# Substitutions in a nanobody against an archaeal AraC effector-binding domain

The target is an AraC effector-binding domain-containing protein from Archaea.

Target sequence: MMSDKIKVRLKKLDTMRTAFFHSLSNTPEEDAWNRAESWAKEKGLLHMDSSIRIFGRNIYPTENPEPHGYGIYITIPPNTEVESEVPVRSVPGGLYAVAKCNGLEEMSIIWPGLWKWVENSEYQYIGETKGEYGFELGFEEYINWYSTIVDKSESKMLFDLMLQLKEE

Starting nanobody, numbered sequentially along the chain: QVQLQESGGGLVQAGGSLRLSCAASGYISGIILMAWYRQAPGKEREFVAAIPFLRNTEYADSVKGRFTISRDNAKNTVYLQMNSLKPEDTAVYYCAAFGFGGRPFDAYWGQGTQVTVSS

Predicted structure:
Amino acid sequence: MMSDKIKVRLKKLDTMRTAFFHSLSNTPEEDAWNRAESWAKEKGLLHMDSSIRIFGRNIYPTENPEPHGYGIYITIPPNTEVESEVPVRSVPGGLYAVAKCNGLEEMSIIWPGLWKWVENSEYQYIGETKGEYGFELGFEEYINWYSTIVDKSESKMLFDLMLQLKEE
Amino acid sequence: QVQLQESGGGLVQAGGSLRLSCAASGYISGIILMAWYRQAPGKEREFVAAIPFLRNTEYADSVKGRFTISRDNAKNTVYLQMNSLKPEDTAVYYCAAFGFGGRPFDAYWGQGTQVTVSS
């Protein structure tokens, strides 16, 4: 039941080194994921015991075309070689405001609620807003990526939605 | 649905100033970023300035120090104060509003307002 106000947690993240895959297309989430999945599969990273974490974020275009873009970030394990043509980006460490999002259908409720919670707090959002391909705001971590995307035993994706906060 | 209406464009001499307005109406809950873009003839649309509702304004390098973006939340209106205008600033200026969510993605654009800077 969605009768409660959204619940926001404060979490401290370590800086994470990630492989980055993006698309600016009519279906940018699917297209970016297909590129990321191909790479991660070739690296043997798509298994039940994998320690990888997977993040995504919207890219709001800075040029004429609509639709928007999407980027996928996959953490790189210490012993994984990364080809020179694969972009490496950091997910910055530090303090984050985090809200659980149960499935894609909740995105339009949870994201605005998280933004409003930060706005009404004494915290300041400090995440980078202008990227190489457009504006990028917040992160969404794919929590159950293995069971939803790889083995497909579950249909509902669970996310942590995250906004970086200035530490005092 | 969000509707955006730009105003304040016009003809101005180099070194002059203009103030553009973008009034938002309709269902604006979930809008997290408002921005100005511009498009000169024969060129691609380019970013000018953004004001996320959480305070970190952003500017293109070509306009830093000359343009200021601001917001009046009571009027649901975003402004672009343009000072020290140059002929290179001549373009159609578009207001844009973006919602969080990724899926579906929510983006709204105004019809644009012409700014012409004469030398």

Every structure and every effect on binding here is a model's prediction, computed rather than measured.

1. What does F53→S do in the binder's CDR2? The phenylalanine rests on the target's helical W115 and E119. Predicted binding is essentially unchanged, and the starting design remains the baseline. Serine only grazes W115, which suggests that the large ring contributes little here.

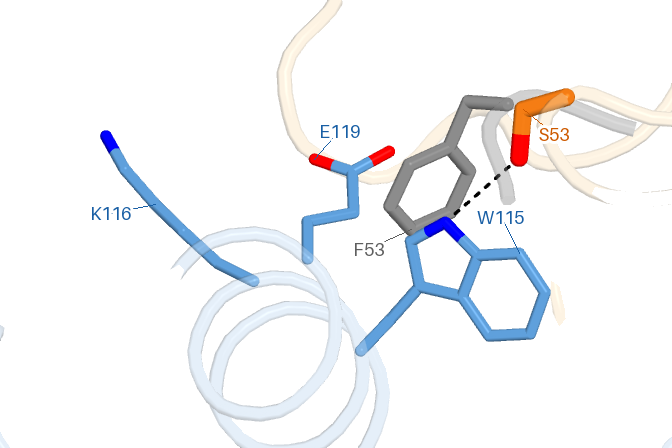
F53→S beside target W115, K116 and E119, with the old side chain gray, the new one orange and target residues blue. Throughout, dashed lines are the polar contacts of just the one model drawn; the text goes by what most predictions agree on, which may be fewer bonds.

2. How does F53→I fare, with a branched side chain replacing the ring that lies on target W115 and E119? It comes out level with the baseline in the prediction and is not kept. Isoleucine holds on to W115 alone, so the ring's contact with E119 seems dispensable.

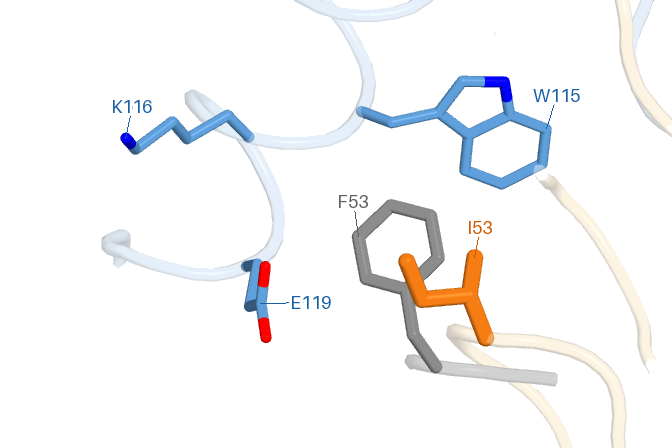
F53→I beside target W115, K116 and E119.

3. What happens with L54→K + F105→Y? Binder L54 in CDR2 touches target W115, V118, E119 and Y125, while F105 in CDR3 lies against target Y60 and H68. The variant is predicted to bind about as well, and the baseline stands. Lysine exchanges the leucine's packing for a hydrogen bond to the E119 backbone, and tyrosine adds target N58 to the ring's contacts. Gains and losses may cancel.

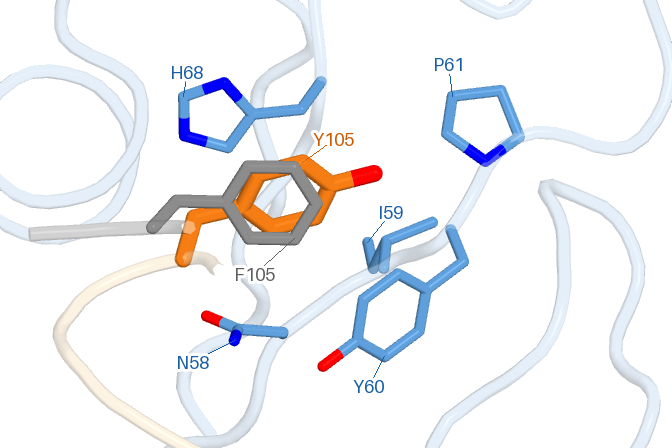
F105→Y beside target N58, Y60 and H68.

4. Does A50→G + F53→I change anything? In CDR2, A50 meets F135 in a target loop, and F53 meets target W115 and E119. Predicted binding stays about the same, so neither substitution is kept. Glycine has no steady contact, isoleucine touches W115, and binder F47 also loses F135. The alanine's methyl group appears not to be essential.

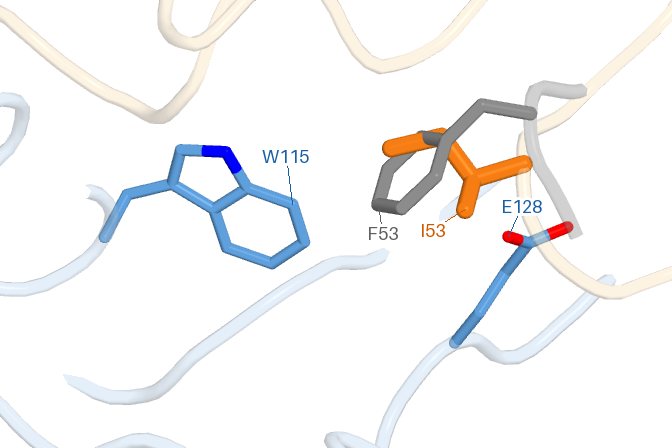
F53→I beside target W115 and E128, with the old binder laid onto the new pose.

5. What about L54→V, which shortens the side chain lying against target W115, V118, E119 and Y125? By the model, it is about as likely to bind, and the baseline stays. Valine reaches all of these but V118, so a smaller hydrophobic residue seems sufficient.

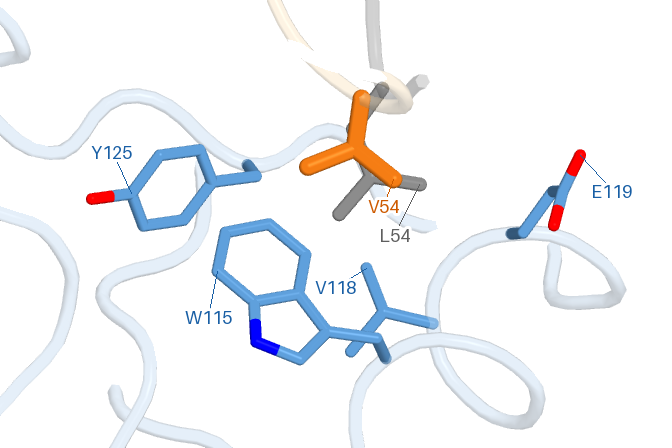
L54→V beside target W115, V118, E119 and Y125.

6. Where does L54→V + R103→W land? Besides shortening that leucine, it replaces a CDR3 arginine that touches the target's helical E29 and L104. It roughly ties with the baseline in the prediction and is not adopted. The model cannot place this variant with confidence, so there are no reliable contacts to explain the result.

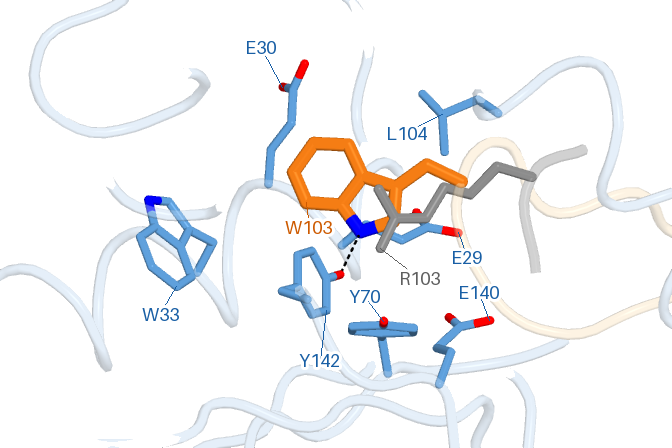
R103→W beside target E29, W33, Y70 and L104.

7. How does CDR3 take F100→Y + R103→N? Binder F100 sits among target W111, W115, L137 and L163, and R103 touches target E29 and L104. Predicted binding is little changed, leaving the baseline in place. Tyrosine keeps W111 and hydrogen-bonds to target N58, while asparagine finds no steady partner. The new polar bond may offset the lost packing.

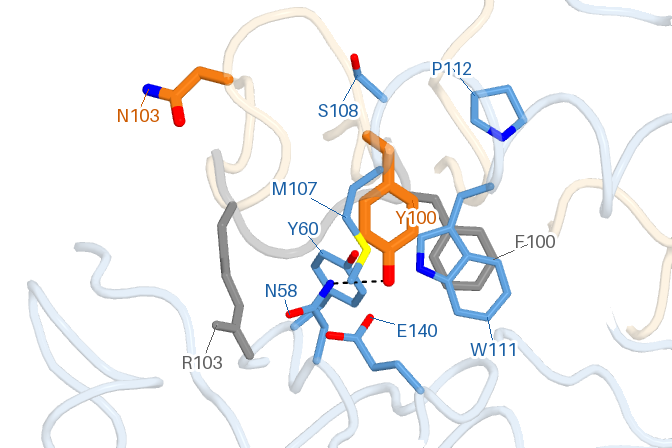
F100→Y + R103→N beside target N58, Y60 and W111.

8. What follows from F98→R, which puts a charge where a CDR3 ring rests on Y60 in a target strand? It is predicted to strengthen binding and becomes the baseline. Arginine still lies on Y60, but also reaches target P65 and hydrogen-bonds to the backbone of P61 and P65. The pose shifts, and the binder's framework Y37 gains contacts with the same loop. Arginine probably suits this spot because its long stem packs while its tip donates hydrogen bonds to backbone carbonyls.

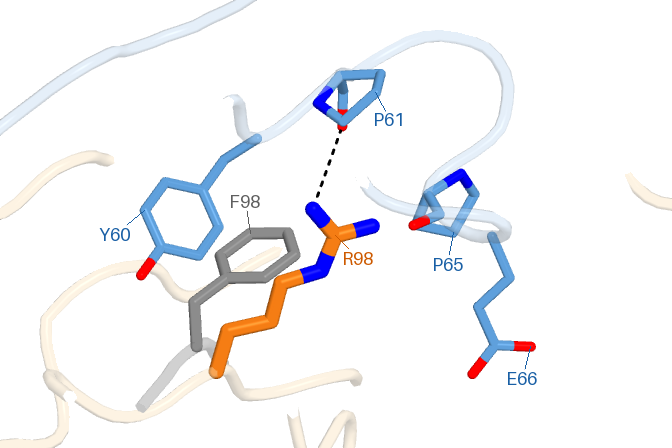
F98→R beside target Y60, P61, P65 and E66.

9. Does I32→V matter, trimming a CDR1 residue that touches target W115 and L137? Predicted binding is effectively unchanged, and the baseline keeps I32. Valine reaches both partners, so the extra carbon apparently adds little.

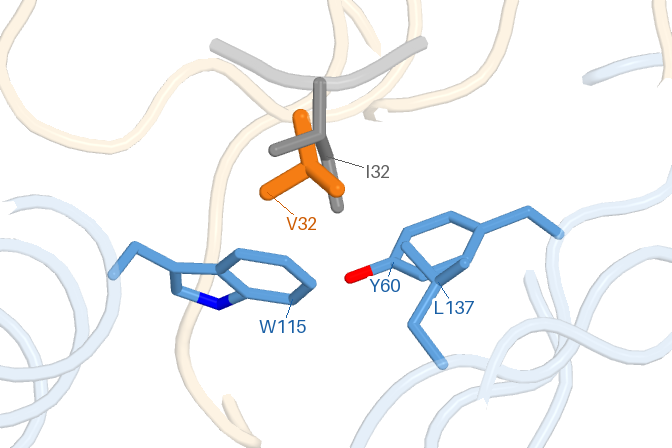
I32→V beside target Y60, W115 and L137.

10. What is the effect of F53→R + P104→S? Binder F53 lies on target W115 and E119, whereas P104 in CDR3 has no steady contact. The variant comes out ahead in the prediction, and both substitutions join R98 in the baseline. Arginine keeps W115 and forms a salt bridge with E119, while serine just brushes target H68. The pose shifts, and binder Y27 gains a hydrogen bond to the backbone of target S108. The salt bridge is a plausible cause, but losing proline could also relax CDR3, and the two effects are not separated.

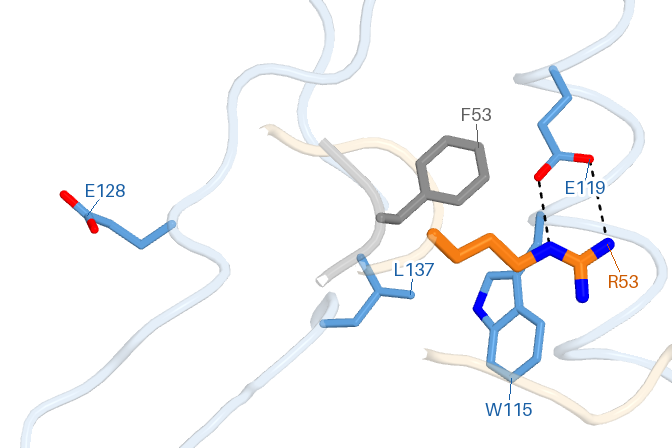
F53→R beside target W115, E119, E128 and L137.

11. What if R103→E reverses the charge of the CDR3 residue now touching target L104? Predicted binding is reduced, so R103 stays. Glutamate makes no lasting contact, the pose shifts, and binder F100 loses target S108. Since variants carrying tryptophan or asparagine here hold level with the starting design, repulsion from nearby acidic target residues such as E29 is a likelier cause than a strict need for arginine.

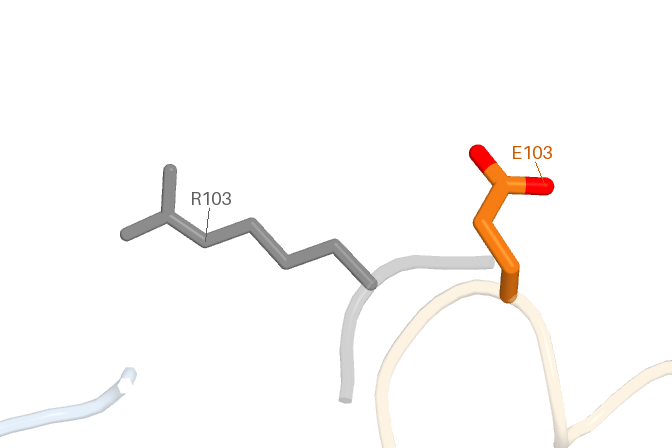
R103→E, with the old binder laid onto the new pose and no target residue close enough to draw.

12. How does L33→K fare in CDR1, where the leucine leans on target F135? It is far less likely to bind, by the model, and is dropped. No reliable pose emerges, so the reason is uncertain, but burying a charge against an aromatic patch could be costly.

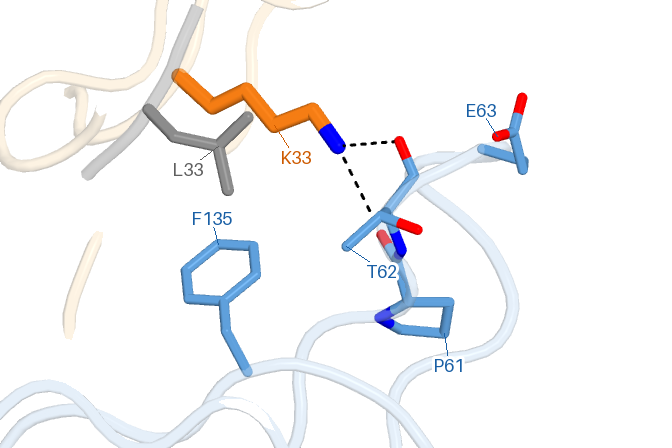
L33→K beside target P61, T62, E63 and F135.

13. And L33→M + P52→I, which changes a CDR1 and a CDR2 residue that both touch target F135? The pair is predicted to weaken binding and is not kept. Both retain F135, with methionine adding target Y60 and isoleucine target L137. Elsewhere, binder R55 loses its hydrogen bond to the backbone of target G127. Removing proline may alter the shape of CDR2, though either substitution could be responsible.

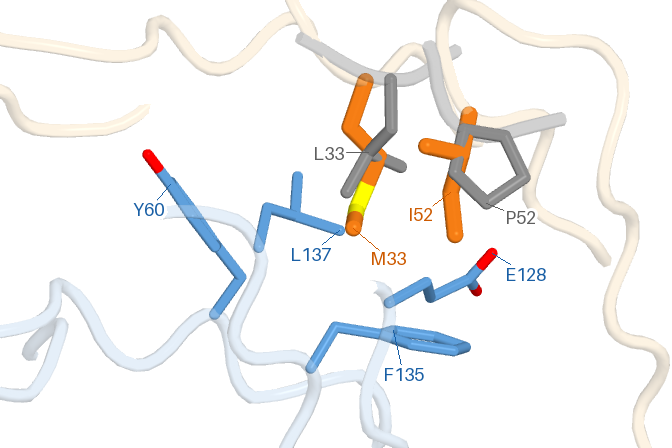
L33→M + P52→I beside target Y60, F135 and L137.

14. What comes of R53→K + S104→G? Binder R53 rests on target W115 and pairs with E119, while S104 skims target H68. The variant comes out behind in the prediction, and the baseline holds. Lysine keeps the salt bridge but loses W115, and glycine only grazes target E29 and H68. Arginine's flat tip may suit the tryptophan better, or glycine may leave CDR3 too flexible.

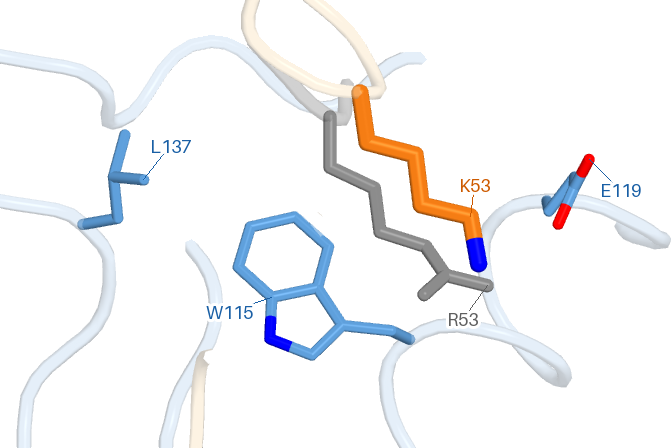
R53→K beside target W115, E119 and L137.

15. What does L54→P do to CDR2, where the leucine now touches target W115, E119 and Y125? Predicted binding is improved, and P54 enters the baseline. Proline nestles against target W115, Y125 and L137. Binder R55 loses contacts, but N56 gains target T129 and R103 forms a salt bridge with target E29. Because valine here makes little difference in the starting design, proline's restraint of the backbone may matter more than its small size.

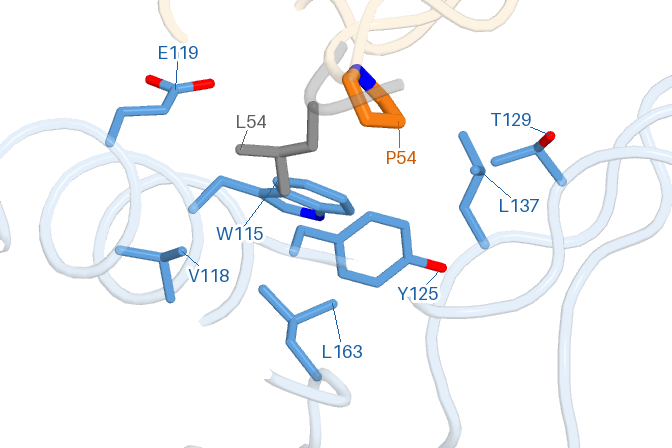
L54→P beside target W115, E119, Y125 and L137.

16. How about P52→L, replacing the CDR2 proline that sits on target F135? It is predicted to bind much worse, and P52 stays. Leucine touches both F135 and L137, while binder P54 loses L137 and binder I32 loses target Y60. These changes alone hardly explain so large a drop. Proline may hold the loop in a shape that positions its neighbours.

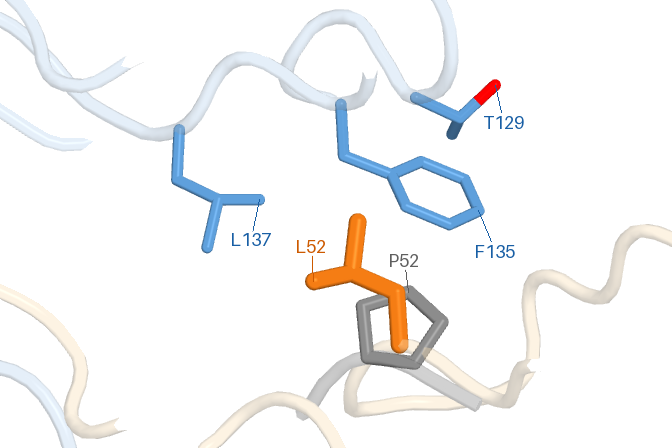
P52→L beside target T129, F135 and L137.

17. What happens with G30→N + P52→L, which replaces that proline on target F135 along with a CDR1 glycine that barely reaches target P112? Predicted binding is greatly reduced, and the baseline is retained. Asparagine settles against P112 and leucine again touches F135 and L137, but binder P54 loses target W115 and L137. Given its effect alone, P52→L is the likely cause.

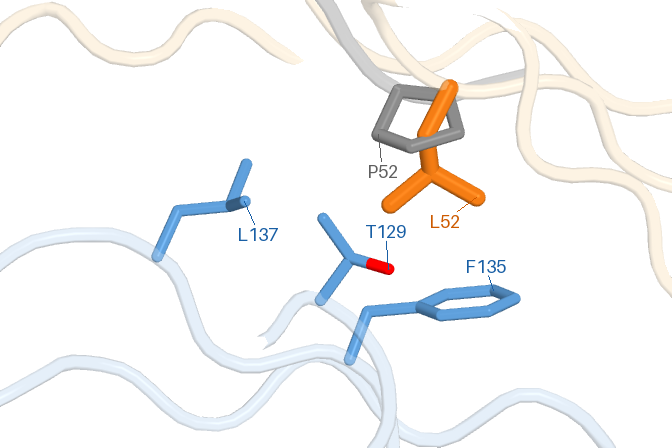
P52→L beside target T129, F135 and L137.

The best design is variant 15, carrying F53→R + L54→P + F98→R + P104→S. It is predicted to bind far better than the starting nanobody, and its interface is modelled with confidence.

Final sequence: QVQLQESGGGLVQAGGSLRLSCAASGYISGIILMAWYRQAPGKEREFVAAIPRPRNTEYADSVKGRFTISRDNAKNTVYLQMNSLKPEDTAVYYCAARGFGGRSFDAYWGQGTQVTVSS

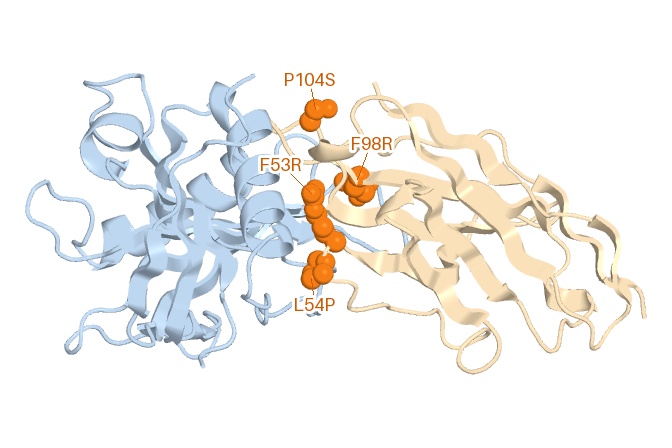
The whole final complex, with the target pale blue, the binder pale orange and the side chains that differ from the start as orange spheres.

What, then, does this target want from a binder? The predictions favor hydrophobic side chains over its aromatic surfaces: binder I32 and F100 around target W115, and binder L33 and P52 on target F135. In CDR2 they favor proline at both 52 and 54, probably for loop shape. At binder position 98 they favor arginine, which packs against target Y60 and hydrogen-bonds to the adjoining loop, where framework Y37 and F47 also rest. They favor binder R53, spanning target W115 and E119, together with S104, though neither is tested alone. Binder R103 complements target E29.

The predictions argue against lysine at binder position 33, glutamate at 103, a bulkier replacement for P52, and the pairing of K53 with G104. Extra contacts alone are a poor guide, since a larger side chain can touch more of the target while its neighbours lose their hold and predicted binding falls.